User: The target is a Bacteroidota protein of the polyketide cyclase / dehydrase and lipid transport family.

Target: MVTYESEIKKINSNAENIFNKFVDLQNFNKLINNKLSEDQIKDIEFSEDSCSFSIEGFGRIGFRIIEKEPFKTIKFELRELPVQANAWIQLVEKAENDTRMKLTFKAEIPAMLKIMVDKKLKEGVNLAAEAIANAFNNSNL

Starting minibinder: SRNHPVYILIRPAARMVIELLTPIIRKFAGPDAPLSLETLRRVFRRAARAEAAGRPDPEGGLDDDD

In silico complex, binder last:
């Protein structure tokens, strides 16, 4: 098992708001069905606790929420990847508009492939955490 | 658009899949192999089997055991 952690990101919101946005996947299904067609991402589907989508030319992947610690942790099982993988978001509220967030990715990667993926996975986890923080901080709650 | 909450997780994941997996497929499955998740699964399966058996490298071709 190999673990990759993002840098800690500051989000200008409280932990309850952030947590609730991530666990309410079904609400996204109502908002998205009529509007989404961009990039290589196709056929996004939501259920109560899961999301799946197609990457044009590559295949279909997804995730499912497997653990919720209210306002603190959301843990995902990643689906359809070539290895067992989990990710989780950890939140620590410092003040009313100051929550610190870290993203962690953990996967079973064969040792002979690890060298090829280490740097990219670390960068990818940090870019994902930065994208999350930017989405909250740039106005849309 | 890019600020929609659904893209918080999905867009970085899709980009990482494409950028991370292409070099792996090219190195271990060859220049003509499809750039697909199925091809990637075969590469990883072969690597995992080689590791369990104590072999140092996966072979250049794909197995029939997909």
């Amino acid at each position: 098992m190999v673990t990759y952690e993002s840098e800690i990101k500051k989000i200008n919101s409280n932990a309850e708001n952030i947590f609730n946005k991530f666990v309410d996947l079904q609400n996204f299904n109502k908002l998205i069905n009529n509007k989404l067609s961009e990039d290589q991402i196709k056929d996004i589907e939501f259920s109560e606790d899961s999301c799946s989508f197609s990457i044009e030319g590559f295949g279909r992947i997804g995730f499912r929420i497997i653990e919720k610690e209210p306002f603190k942790t959301i843990k995902f099982e990643l689906r359809e990847l070539p290895v067992q993988a989990n990710a989780w978001i950890q939140l620590v509220e410092k003040a009313e508009n100051d929550t610190r967030m870290k993203l962690t990715f953990k996967a079973e990667i064969p040792a002979m492939l690890k060298i090829m993926v280490d740097k990219k996975l670390k960068e990818g986890v940090n870019l994902a955490a930065e994208a999350i923080a930017n989405a909250f901080n740039n106005s849309n709650l | 658009s890019r600020n929609h909450p659904v893209y918080i997780l999905i867009r970085p994941a899709a980009r990482m899949v494409i950028e991370l997996l292409t070099p792996i497929i090219r190195k271990f499955a060859g220049p003509d192999a499809p750039l697909s998740l199925e091809t990637l699964r075969r590469v990883f399966r072969r690597a995992a089997r080689a590791e369990a058996a104590g072999r140092p490298d996966p072979e250049g071709g794909l197995d029939d055991d997909d």

Reply: All structures and outcomes here are computed predictions; no binding is measured.

User: What does E51M+R55V do to the binder?

Reply: Predicted affinity is about unchanged. Met51 keeps Glu51's packing against target Pro110 but gives up its hydrogen bond to the Ala111 backbone, suggesting that bond is dispensable. Position 55 has no lasting target contact either way.

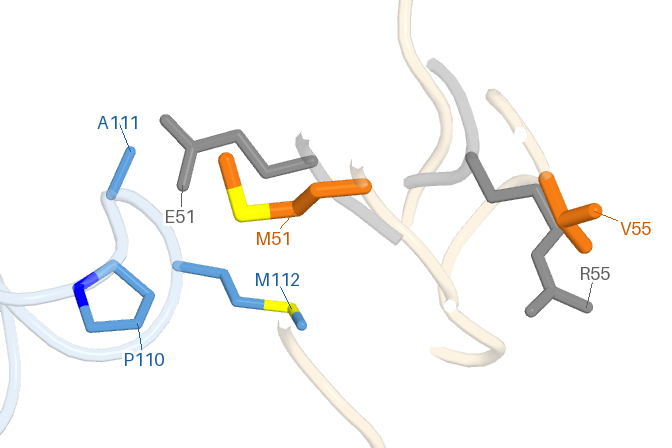
E51M+R55V near target Pro110, Ala111 and Met112, with old side chains gray, new ones orange and target residues blue. Each close-up shows one of several predicted models, with close polar atoms joined by dashes; the text follows the consensus of the predictions, so the two can differ.

User: And V17L+F44W?

Reply: It comes out level in the prediction. Leu17 trades target Ile55 for Phe58. Trp44 keeps phenylalanine's hydrophobic partners, adds target Ile109 and hydrogen-bonds to the Glu108 backbone, but binder Leu9 and Ile10 lose some packing.

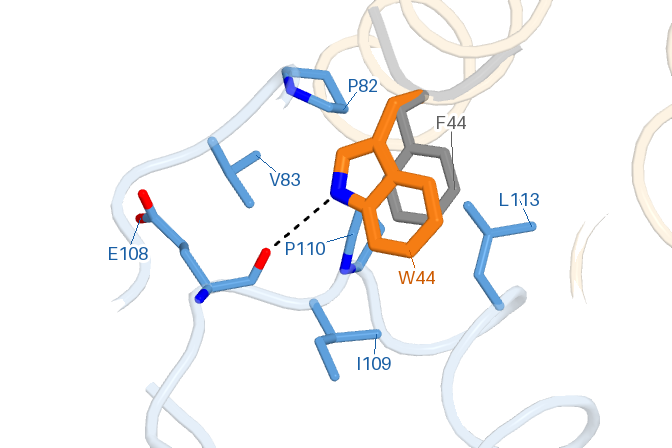
F44W among target Pro82, Glu108, Ile109 and Pro110.

User: What about N3V+R55M?

Reply: This is computed to be neutral. Neither loop position holds onto the target, before or after.

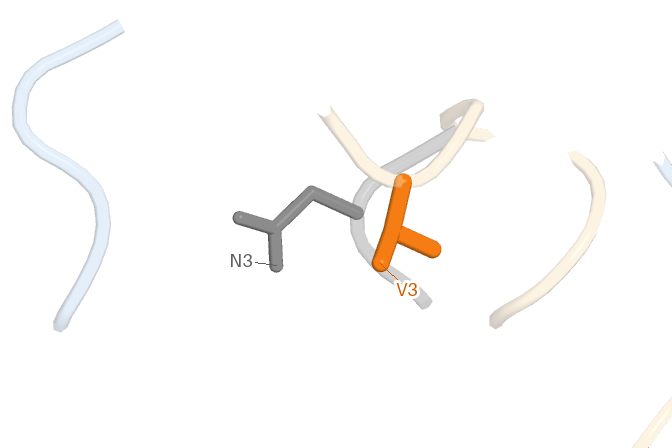
N3V, with the old binder laid onto the new pose.

User: How does L40A+D57L fare?

Reply: Predicted affinity increases greatly, and this replaces the start as the working design. On helix 2, Ala40 nearly lets go of target Pro82, which binder Leu21 now reaches. In the loop, Asp57 only grazes target Met112, and Leu57 grazes Leu113 too. Alanine may relieve crowding, or removing a charge may suit that nonpolar patch; neither mutation is tested alone.

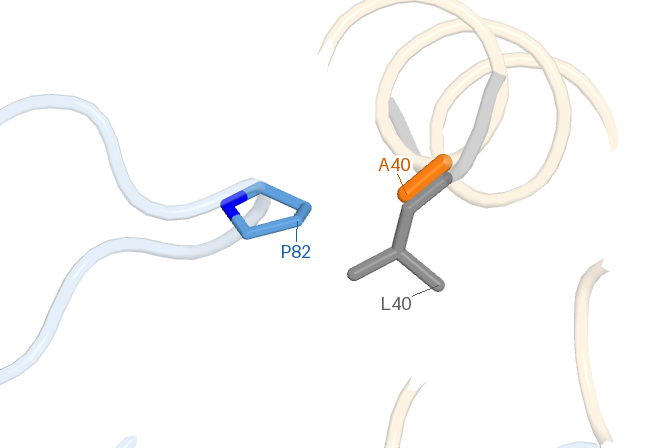
L40A beside target Pro82.

User: What does adding M16R+A47I do?

Reply: It is predicted to bind about equally well. Arg16 replaces packing against target Lys120 with a hydrogen bond to its backbone. Ile47 adds target Met112, while binder Ala50 loses it.

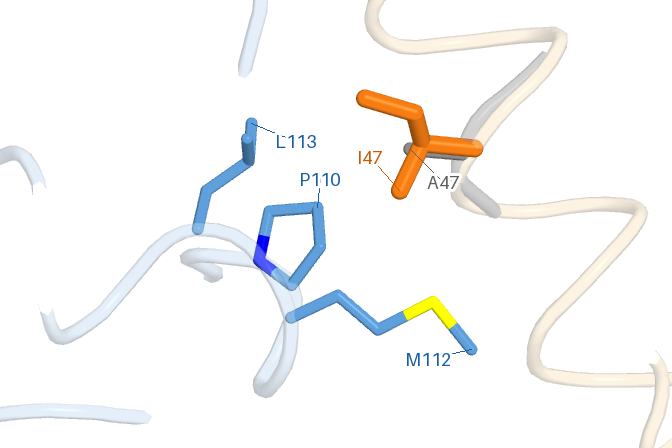
A47I with target Pro110, Met112 and Leu113.

User: And I18V+I25F?

Reply: Expected affinity hardly moves. The shorter Val18 loses target Ile55 and Phe58, and Phe25 loses a faint touch on Phe58. The contacts do not explain why this costs so little.

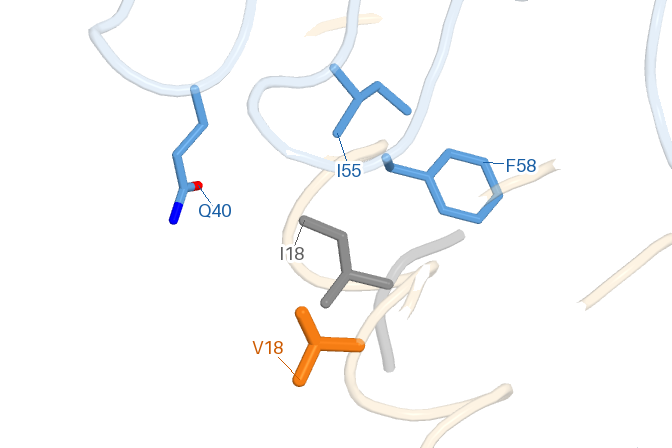
I18V near target Gln40, Ile55 and Phe58.

User: What happens with Y7R+L21K?

Reply: The prediction shows a near tie. Arg7 keeps target Leu36 but loses Phe28 and Ile44; Lys21 keeps target Phe58 but loses Pro82. Their long carbon stems may partly substitute for the old side chains.

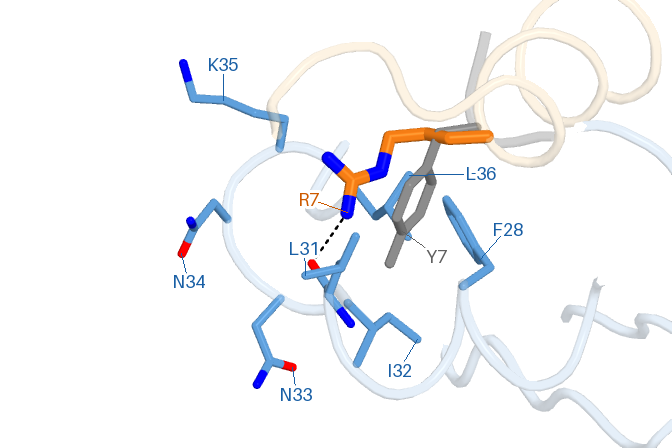
Y7R near target Phe28, Ile32 and Leu36.

User: How about E19K+F28D?

Reply: This design is predicted to bind worse and is dropped. Binder Phe28 lies against target Leu113 and Met116, whereas Asp28 holds neither, plausibly because a short, charged group suits them poorly. Position 19 also loses a backbone hydrogen bond to target Lys120, so either mutation could be responsible.

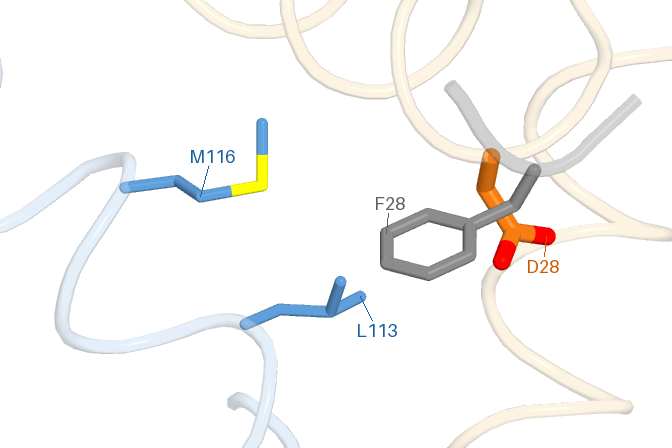
F28D near target Leu113 and Met116.

User: And Y7E+A14M?

Reply: The pair is computed to be neutral. Glu7 exchanges tyrosine's hydrophobic contacts for a salt bridge to target Lys35. Met14 keeps target Ile41 and Ile55 and extends to Gln40.

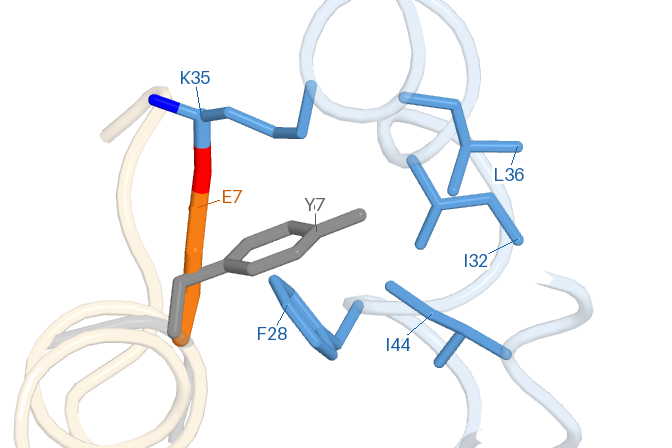
Y7E with target Phe28, Lys35 and Leu36.

User: What does R2N+S36Q change?

Reply: Predicted affinity stays similar. Asn2 loses arginine's salt bridge to target Glu38 and its contact with Leu36, so these seem nonessential. Gln36, like serine, only brushes target Gly57 and Phe58.

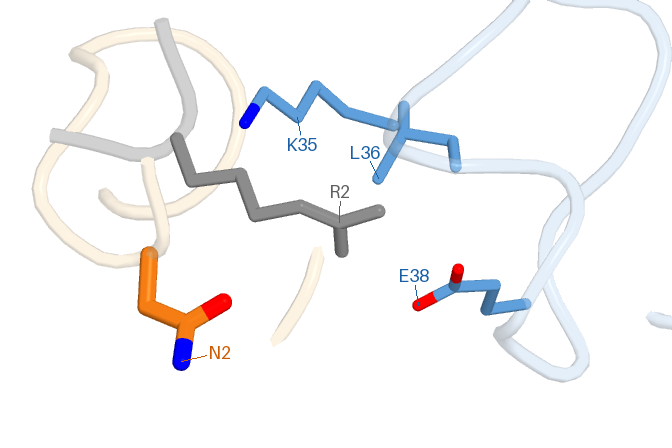
R2N near target Lys35, Leu36 and Glu38.

User: What about S1W+F44M?

Reply: It is expected to reduce affinity and is not kept. Trp1 rests against target Leu31, Ile32 and Leu36, where serine hardly engaged. Met44 retains target Pro82, Val83, Pro110 and Leu113, so the contacts offer no clear cause. An aromatic ring may fill that site better, consistent with the tolerated Trp44, but Trp1 could also be at fault.

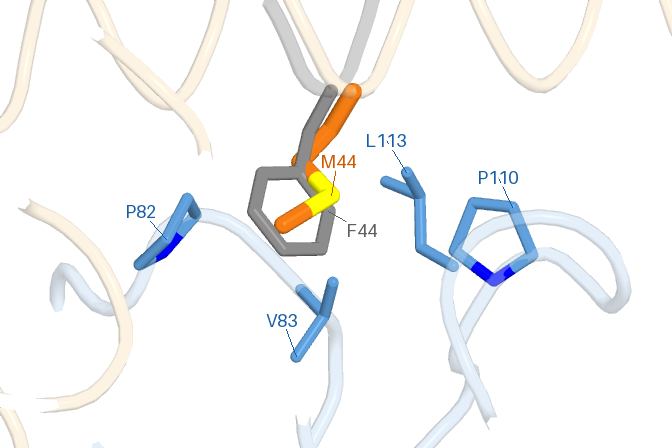
F44M among target Pro82, Val83, Pro110 and Leu113.

User: And I18R+L37M?

Reply: It comes out about even in the prediction. Arg18 keeps target Ile55 and Phe58 and adds hydrogen bonds to Gln40 and the Glu56 backbone. Met37 shifts its packing from target residues 58–61 to Pro82, while its backbone hydrogen bond with Phe58 survives.

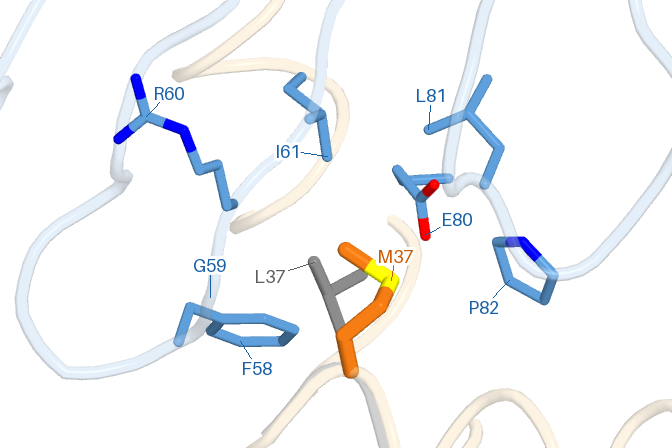
L37M with target Phe58, Ile61 and Pro82.

User: How does Y7F+P23D do?

Reply: No real change in affinity is expected. Phe7 swaps target Leu36 for Ile32. Asp23 forms a salt bridge with target Lys120, which proline only skimmed, without evident net benefit.

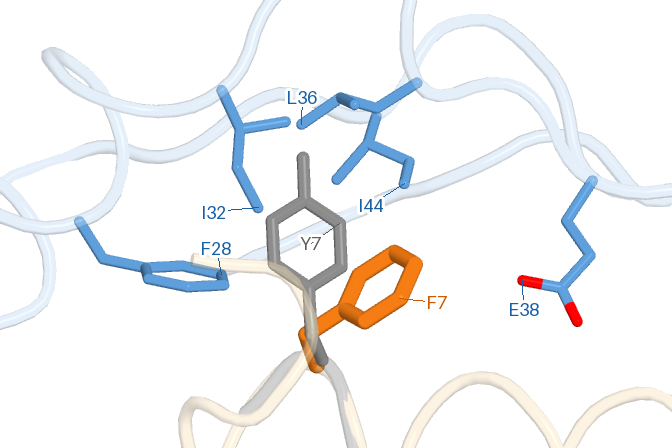
Y7F among target Phe28, Ile32, Leu36 and Ile44.

User: And R2V+A14I?

Reply: Predicted binding is much the same. Val2 loses the salt bridge to target Glu38. The bulkier Ile14 adds target Phe53 to Ile41 and Ile55, while binder Ile10 loses target Ile41, so packing seems merely redistributed.

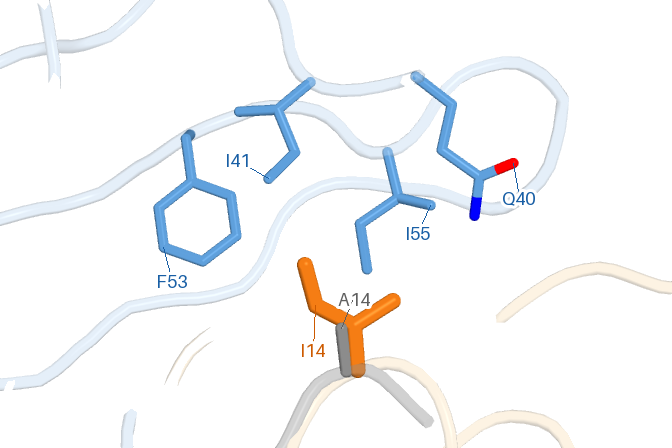
A14I with target Ile41, Phe53 and Ile55.

User: What comes of L9V+I10S?

Reply: It is computed to be neutral. Both side chains shrink: Val9 keeps target Ile132 but loses Ala128, and Ser10 keeps target Phe53 but loses Ile41. Why this hydrophobic site accepts serine is unclear from the contacts.

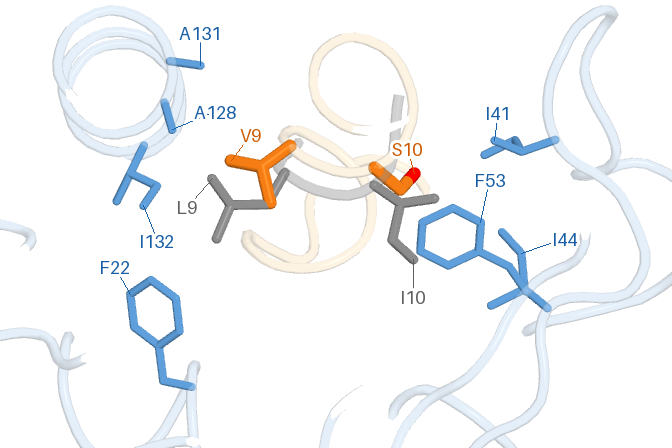
L9V+I10S near target Ile41, Phe53, Ala128 and Ile132.

User: How about P5W+Y7M?

Reply: Modelled affinity holds steady. Trp5 stays on target Lys21 and Phe22 but trades Phe136 and Leu141 for Leu25 and Phe28. Met7 exchanges target Phe28 for Glu38.

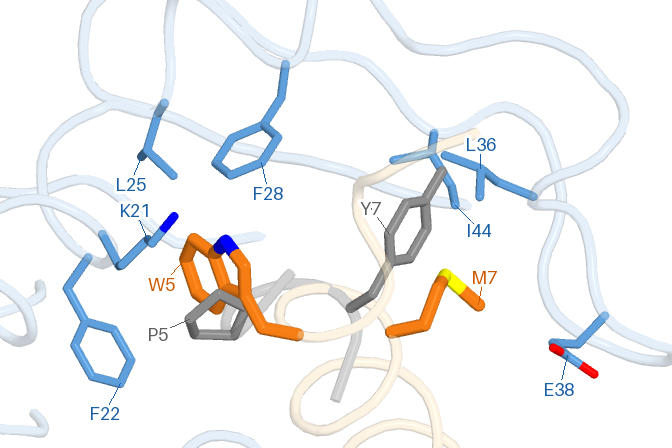
P5W+Y7M with target Phe22, Leu25, Phe28 and Leu36.

User: And H4N+P12F?

Reply: This comes out ahead in the prediction and becomes the working design. Pro12 has no lasting contact, whereas Phe12 covers target Leu127, Ala128 and Ala131. Those small alanines plausibly leave room for a ring, and removing proline may steady helix 1. Asn4 keeps target Phe28 but loses histidine's hydrogen bond to the Lys21 backbone. The two mutations' contributions cannot be separated.

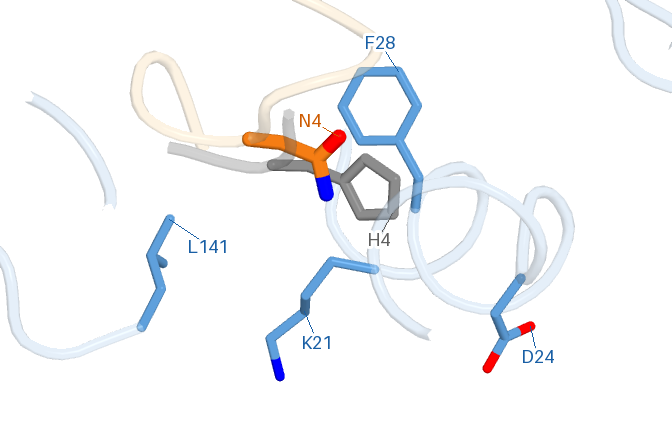
H4N near target Lys21, Asp24 and Phe28.

User: What does adding Y7Q+A48W do?

Reply: It is predicted to bind about as well. Gln7 loses target Ile44, while Trp48 spreads over target Glu108, Ile109 and Pro110, where alanine scarcely reached. Gain and loss may cancel.

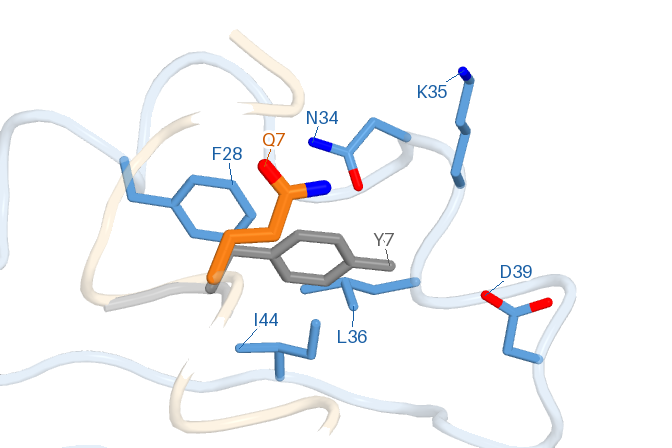
Y7Q near target Phe28, Leu36 and Ile44.

User: And R11L+L21W?

Reply: Predicted affinity decreases, so the working design stands. Leu11 adds target Glu38 to Ile41, and Trp21 adds target Phe58 and Leu81 to Pro82, so lost contacts are not the explanation. Tryptophan may crowd its site, or leucine may suit the acidic Glu38 less than arginine does.

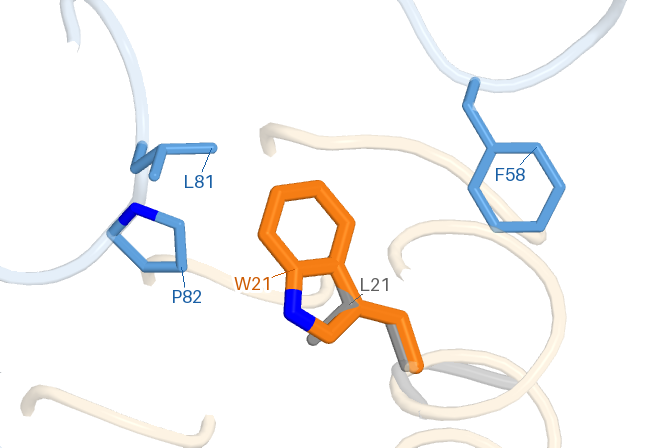
L21W with target Phe58, Leu81 and Pro82.

User: Which design is best overall?

Reply: The one carrying H4N+P12F+L40A+D57L, predicted to bind far better than the start, with a confidently modelled interface.

Sequence: SRNNPVYILIRFAARMVIELLTPIIRKFAGPDAPLSLETARRVFRRAARAEAAGRPLPEGGLDDDD

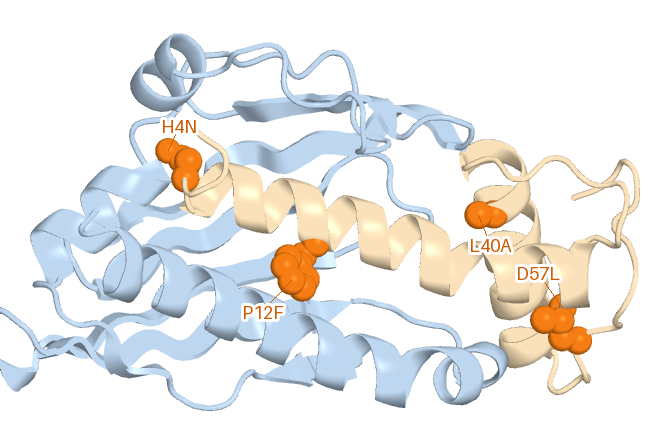
The final complex, target pale blue and binder pale orange, with mutated side chains as orange spheres.

User: What does this target want from a binder?

Reply: The predictions favor a broad hydrophobic face. On helix 1, binder Pro5, Val6 and Leu9 meet target Phe22; Ile10, Ala14, Val17 and Ile18 cover target Ile41, Phe53, Ile55 and Phe58; and Phe12, Met16, Leu20 and Phe28 follow the target from Ala131 back to Leu113. On helix 2, Phe44 sits between target Pro82 and Pro110, Leu37 pairs its backbone with target Phe58, and Arg41 forms a salt bridge with target Glu80.

Since the mutations come in pairs, individual preferences are inferences. The predictions favor aromatic rings at binder positions 12, 28 and 44, and a small residue at 40 together with a nonpolar one at 57. Positions 7, 14 and 18 tolerate variety, and extra hydrogen bonds or salt bridges bring no clear gain. The combinations to avoid are Asp28 with Lys19, Met44 with Trp1, and Trp21 with Leu11.